# Designing a minibinder for a Shewanella plasmid stabilisation system protein

The target is a plasmid stabilisation system protein from Shewanella.

Target sequence: MNNALEILYTEAFKADVKIAINWKSKVIGLAEARDLIKGLLRDIDNQIRLFPESGSQIDFVPIGVHYSALLKGDYRAVYKIEQDSSGKMTIYLLMFCHQRMDYQTLMRQRHMMKIMNK

Starting binder: NDAFSPFSYEEFMEEVDEDNLEEAVERAFEIFKEWVAESDDPEYKEEFSNMTLEDYKRWLARHFQ

Here is the predicted structure of the unmutated complex.
Amino acid sequence: MNNALEILYTEAFKADVKIAINWKSKVIGLAEARDLIKGLLRDIDNQIRLFPESGSQIDFVPIGVHYSALLKGDYRAVYKIEQDSSGKMTIYLLMFCHQRMDYQTLMRQRHMMKIMNK
Amino acid sequence: NDAFSPFSYEEFMEEVDEDNLEEAVERAFEIFKEWVAESDDPEYKEEFSNMTLEDYKRWLARHFQ
């Protein structure tokens, strides 16, 4: 049966989330930072399950590569949607960062985009 | 296998509660080094092959905060 949707969290996304908690904890304390960011993660997961295509398209990626971004609170989650020939949708959570961070530079550093004009 | 094996939501949320937050930067650096090693792009490799953990931490601080 085509179950339609699976959401998977990558090791890089996990590391990003832990880094974000650690940095935020220096401002509001560890328990509060963990609670805040876990709440955002729950909201992100719920929204993607209900509306997987609701994120913003990231414009600076090569043709045929589609990343989506979702802003929740002060944080951005970057994810990729893969759909097979049967219609099954698999969504990978790839990057999590504070909204003020230069995420285009981070995506270049992670080889998630190519520099097309350099 | 293995640096890139994904987690379900439930497994991932359990990992968020673990007491190993300080190790996350080191893990992120190891994942980054795997990306550099696997790349066929010589410009990318030239830019990033010599980055140390301390360089990576400074780079993150410059671009994340």

All structures and effects here are computed, not measured, and real binding may differ.

## The binder's tail and its second and third helices

Round 1. What does tyrosine do in place of the binder's Phe64, which rests on target Trp23 and Met101?

Result: The change is predicted to be neutral, so the starting design remains the incumbent, the best so far. Tyrosine adds target Ile19, Ala20 and His98 to those contacts, without evident gain.

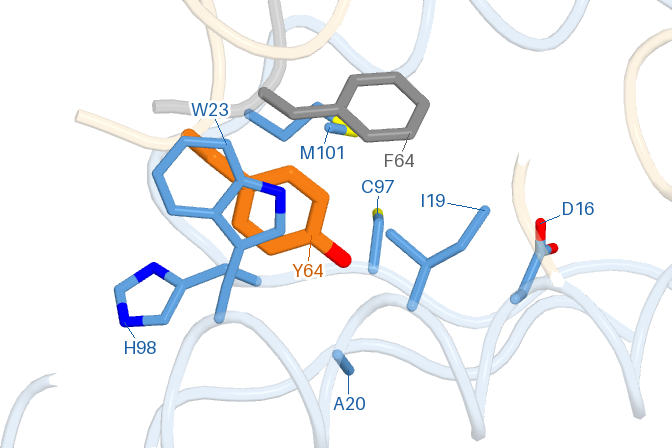
Tyrosine (orange) in place of Phe64 (gray), with target residues in blue, including Trp23 and Met101. These views use one predicted model apiece and draw its polar contacts as dashes; the description keeps to bonds found in a majority of the models.

Round 2. How does glycine fare in place of Tyr44, which lies against target Gln109 and His111 and hydrogen-bonds to the Gln109 backbone?

Result: It is expected to hurt badly. Glycine makes no lasting contact, and binder Phe32 and Ser39 also lose these target residues. The ring probably anchors this region, and glycine may also weaken the helix.

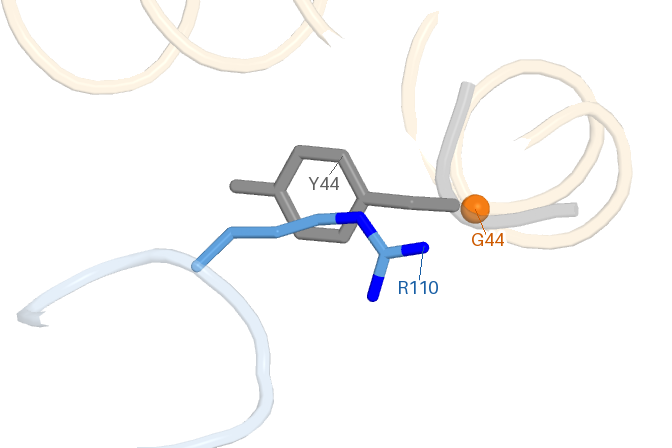
Glycine in place of Tyr44 near target Arg110, with the old binder overlaid on the new pose.

Round 3. What about alanine in place of Arg27, which forms a salt bridge with target Glu11, plus asparagine in place of Gln65, which has no steady partner?

Result: The pair is predicted to be deleterious. Ala27 holds nothing, and Asn65 only grazes target Arg100. The lost salt bridge is the likelier cause.

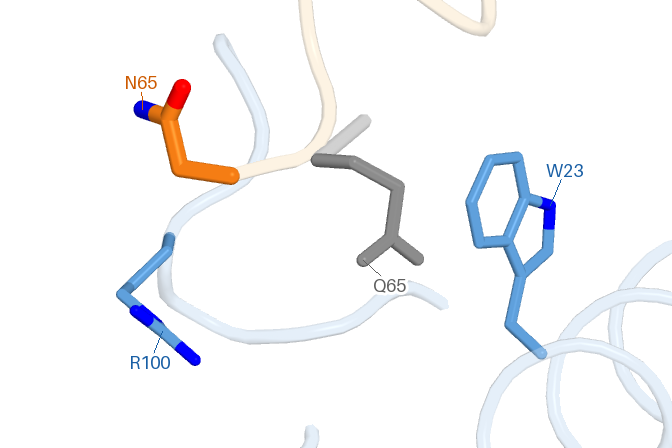
Asparagine in place of Gln65, with target Trp23 and Arg100.

Round 4. Does methionine in place of Phe64 matter, given that ring's contact with target Trp23 and Met101?

Result: The predicted effect is neutral. Methionine keeps both partners, suggesting that a flexible hydrophobic chain serves as well as a ring.

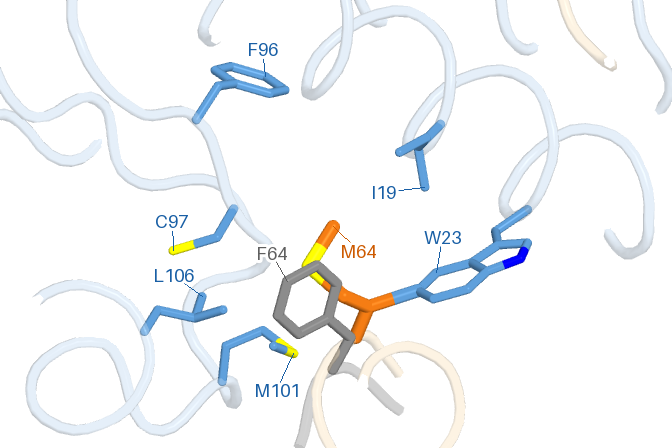
Methionine in place of Phe64, with target Trp23 and Met101.

Round 5. What follows from isoleucine in place of Ala28, which brushes target Ala15 and Ile19, and tryptophan in place of Phe64, beside target Trp23 and Met101?

Result: Together they are predicted to be neutral. Ile28 meets target Ala12 and Arg110, while Trp64 adds target Ile19, Ala20 and Cys97. More contact need not mean a better design.

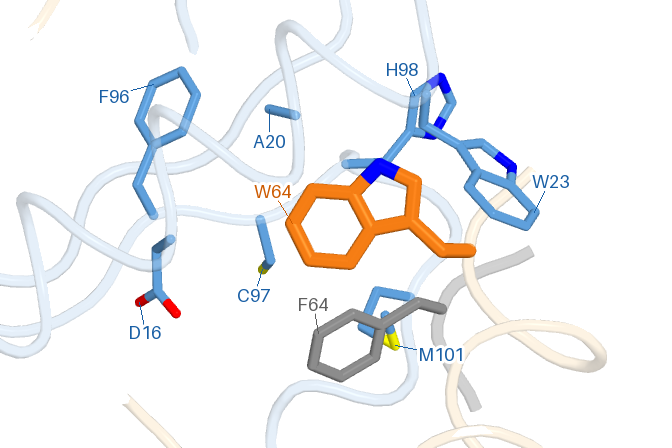
Tryptophan in place of Phe64, with target Ala20, Trp23, Cys97 and Met101.

## The binder's first two helices and their connecting loop

Round 6. How does the design respond to proline in place of Asp19, which skims target Arg34, and tyrosine in place of Phe32, which leans on target Gln109?

Result: The combination is expected to hurt severely. Pro19 still skims Arg34, Tyr32 hardly reaches Gln109, and binder Glu18 and Asn20 lose their bonds to target Lys18. Proline may distort the loop, though tyrosine's hydroxyl could also fit poorly.

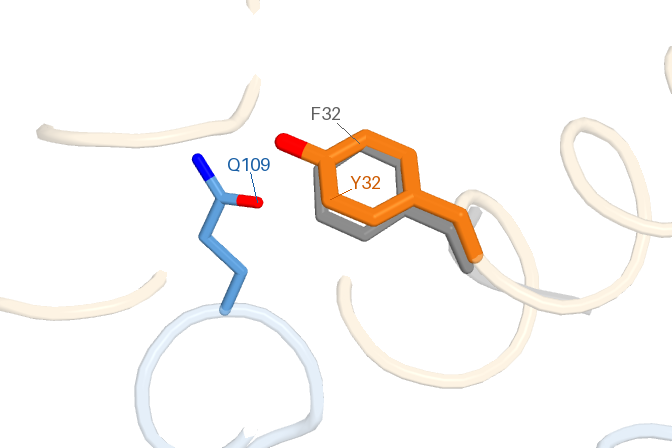
Tyrosine in place of Phe32, with target Gln109.

Round 7. What about histidine in place of Phe12, nestled among target Tyr9, Phe13, Lys14, Val17 and Leu41, plus asparagine in place of Asp19, just touching target Arg34?

Result: A deleterious effect is predicted. Both positions keep their partners, but binder Glu15 loses a hydrogen bond to target Lys18. Polar histidine may suit the largely hydrophobic pocket poorly, although Asn19 also removes a charge near Arg34.

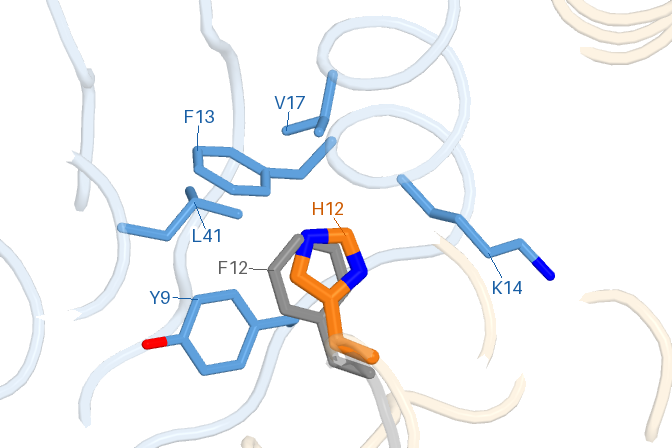
Histidine in place of Phe12, with target Tyr9, Phe13, Lys14, Val17 and Leu41.

Round 8. What happens with aspartate in place of Leu21, which covers target Lys18, Ile21 and Asn22, and tyrosine in place of Phe64, against target Trp23 and Met101?

Result: This is expected to hurt. Asp21 keeps only Asn22, while Tyr64 sits as in round 1. Since that tyrosine alone is neutral, the likely cost is a short, charged side chain where leucine covered hydrophobic surface.

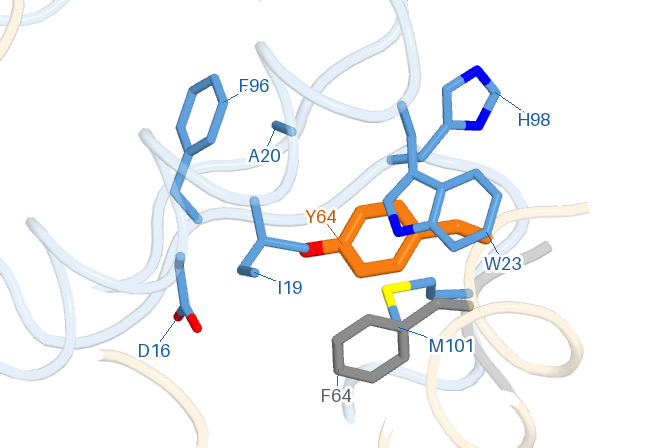
Tyrosine in place of Phe64, with target Ile19, Ala20, Trp23, His98 and Met101.

## Across the binder's helices

Round 9. What comes of aspartate in place of Glu43, which has no steady partner, and glutamate in place of Tyr56, which brushes target Gln109?

Result: The changes are predicted to be deleterious. Neither new residue holds the target, yet the binder shifts and its Arg27 loses target Glu11. Direct contacts explain little; Tyr56 may support the binder's own fold.

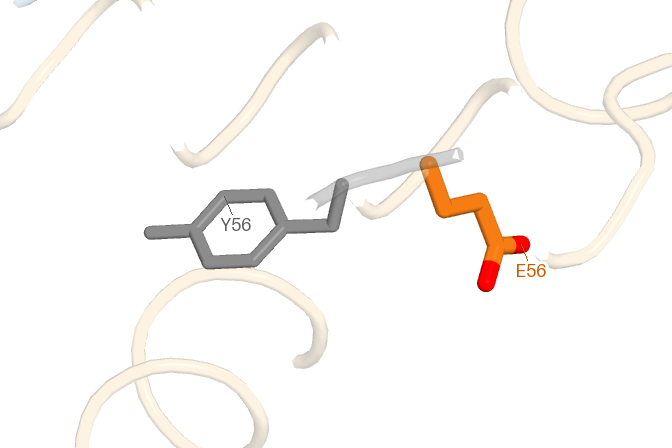
Glutamate in place of Tyr56, with the old binder overlaid on the new pose and no target residue near enough to draw.

Round 10. How does alanine do in place of Val25, which sits against target Ile19?

Result: Predicted to be neutral, it leaves the incumbent standing. Alanine scarcely reaches Ile19, so this contact appears to contribute little.

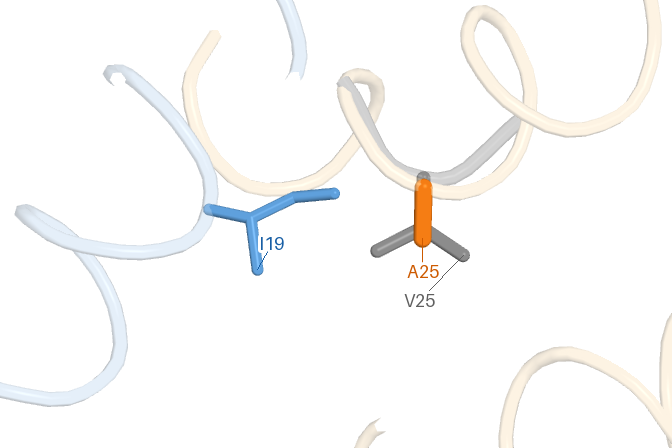
Alanine in place of Val25, with target Ile19.

Round 11. What about lysine in place of Ala24, which abuts target Lys18, and leucine in place of Arg27, the salt-bridge partner of target Glu11?

Result: The pair is predicted to be strongly deleterious, and no reliable binding arrangement emerges. Lys24 may crowd and repel target Lys18, while leucine cannot pair with Glu11. Either could be responsible.

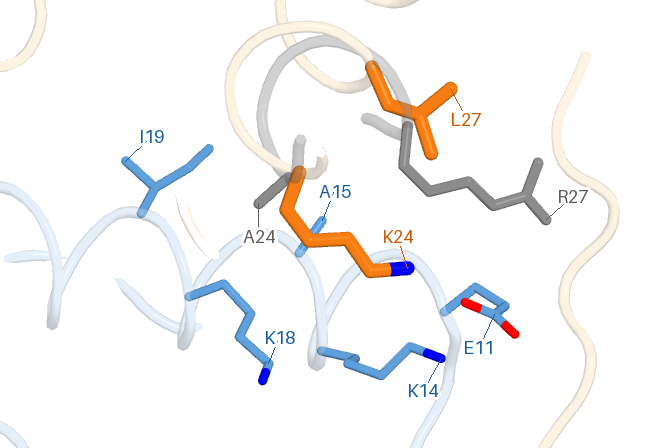
Lysine and leucine in place of Ala24 and Arg27, with target Glu11, Lys14 and Lys18.

## Contacts near the two ends of the target chain

Round 12. Phe7 pairs backbones with target Tyr9 and touches it, Thr10, Glu11 and Lys14; Tyr44 holds target Gln109 and His111. What do leucine in place of Phe7 and histidine in place of Tyr44 do?

Result: They are expected to hurt. Leu7 retains only the backbone bond, and His44 touches Gln109 without hydrogen-bonding to it. Both smaller side chains give up contacts, so both may contribute.

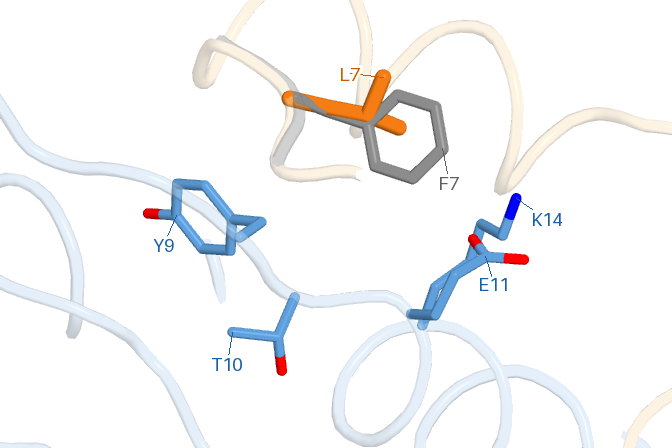
Leucine in place of Phe7, with target Tyr9, Thr10, Glu11 and Lys14.

Round 13. How about threonine in place of Asp41, which touches target His111, and methionine in place of Phe64, on target Trp23 and Met101?

Result: The prediction is deleterious. Thr41 loses His111, and Met64 trades Trp23 for target Ala20. Methionine alone is neutral, so suspicion falls on threonine, which may disturb the loop.

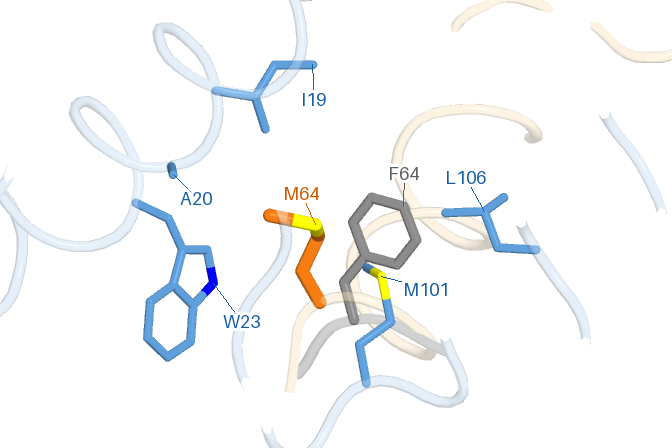
Methionine in place of Phe64, with target Ala20, Trp23 and Met101.

## The target's helical surfaces and adjoining loops

Round 14. What do we get from asparagine in place of Val16, which lies against target Val17 and Lys38, and glutamine in place of Glu43, which has no steady partner?

Result: This is expected to hurt greatly, and the binder can no longer be placed with confidence. A polar amide on a hydrophobic contact is the more plausible cause, though it is not tested alone.

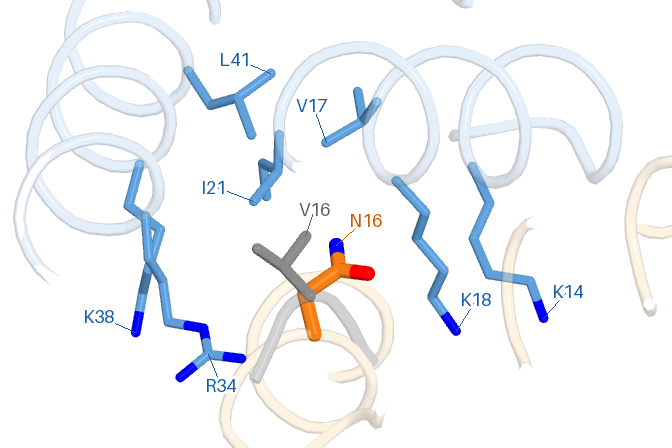
Asparagine in place of Val16, with target Val17, Ile21 and Lys38.

Round 15. What does methionine do in place of Tyr44, which touches target Gln109 and His111 and hydrogen-bonds to the Gln109 backbone?

Result: It is predicted to be highly deleterious. Methionine touches both residues and target Arg108, but loses the hydrogen bond, as glycine and histidine do. Bulk alone apparently cannot replace tyrosine's ring and hydroxyl.

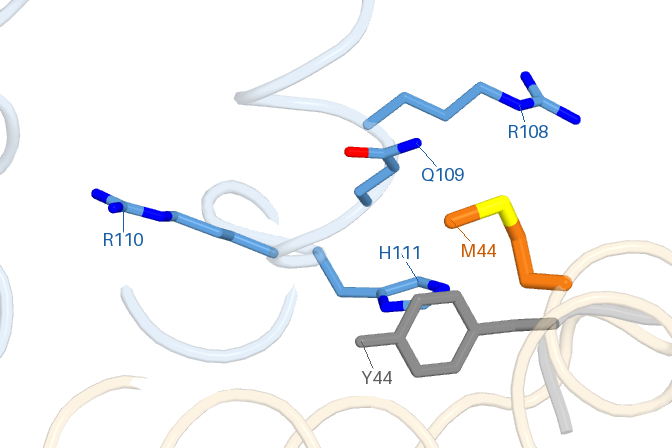
Methionine in place of Tyr44, with target Arg108, Gln109 and His111.

Round 16. How does glutamine fare in place of His63, which only grazes target Met101, Asp102 and Thr105?

Result: It is expected to help, and this design becomes the incumbent. Gln63 rests on target Leu106 and forms a backbone-to-backbone hydrogen bond with Asp102. The more flexible side chain may let the main chains approach.

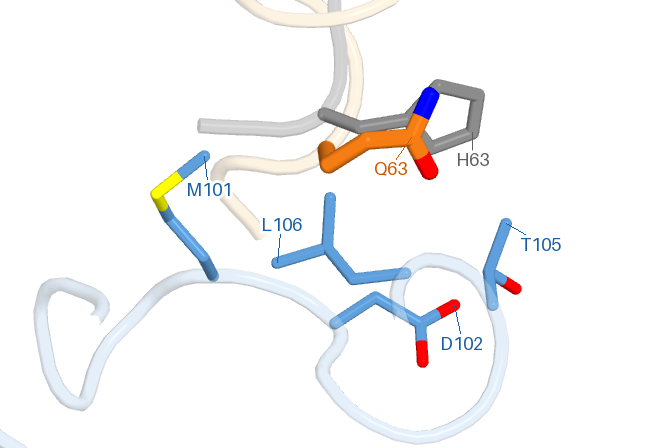
Glutamine in place of His63, with target Met101, Asp102, Thr105 and Leu106.

## The target's first strand and the neighbouring pocket

Round 17. With Gln63 kept, what about serine in place of Pro6, beside target Leu8, and leucine in place of Phe12, among target Tyr9, Phe13, Lys14, Val17 and Leu41?

Result: The pair is predicted to be beneficial and joins the incumbent. Ser6 keeps Leu8, Leu12 keeps all but Val17, and binder Ser5 gains a hydrogen bond to target Glu11. Serine may relax the loop while leucine, unlike histidine, keeps the pocket hydrophobic; neither can be credited alone.

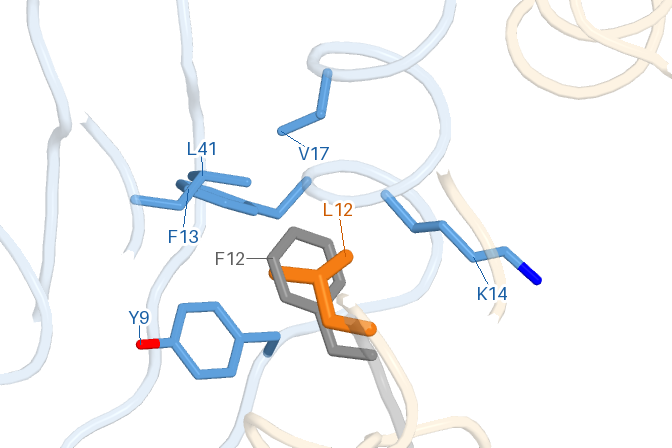
Leucine in place of Phe12, with target Tyr9, Phe13, Lys14, Val17 and Leu41.

## What this target wants from a binder

The best design carries Ser6, Leu12 and Gln63. It is predicted to improve on the start, with a confidently modelled interface.

Final binder: NDAFSSFSYEELMEEVDEDNLEEAVERAFEIFKEWVAESDDPEYKEEFSNMTLEDYKRWLARQFQ

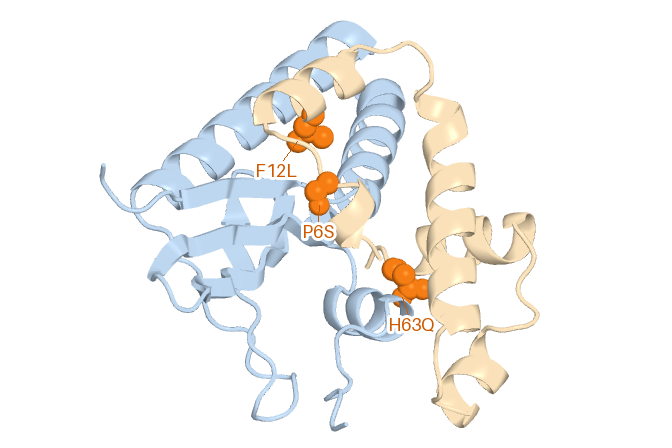
The final complex, with the target pale blue, the binder pale orange and the changed side chains as orange spheres.

The clearest predictions favor binder Tyr44, hydrogen-bonded to the target's Gln109 backbone, and binder Gln63, whose backbone meets target Asp102.

Less certainly, because the evidence comes from paired changes, they favor hydrophobic side chains at binder positions 12, 16 and 21, facing target Phe13, Val17, Ile21 and Leu41. They also favor keeping binder Phe7 along target Tyr9 to Lys14, Arg27 opposite target Glu11, and the polar loop that holds target Lys18.

Binder position 64 accepts several large side chains, and position 25 tolerates alanine. The predictions argue against replacing Tyr44 or putting polar groups on the hydrophobic contacts, and suggest caution with proline at binder position 19, lysine at 24, threonine at 41 and glutamate at 56.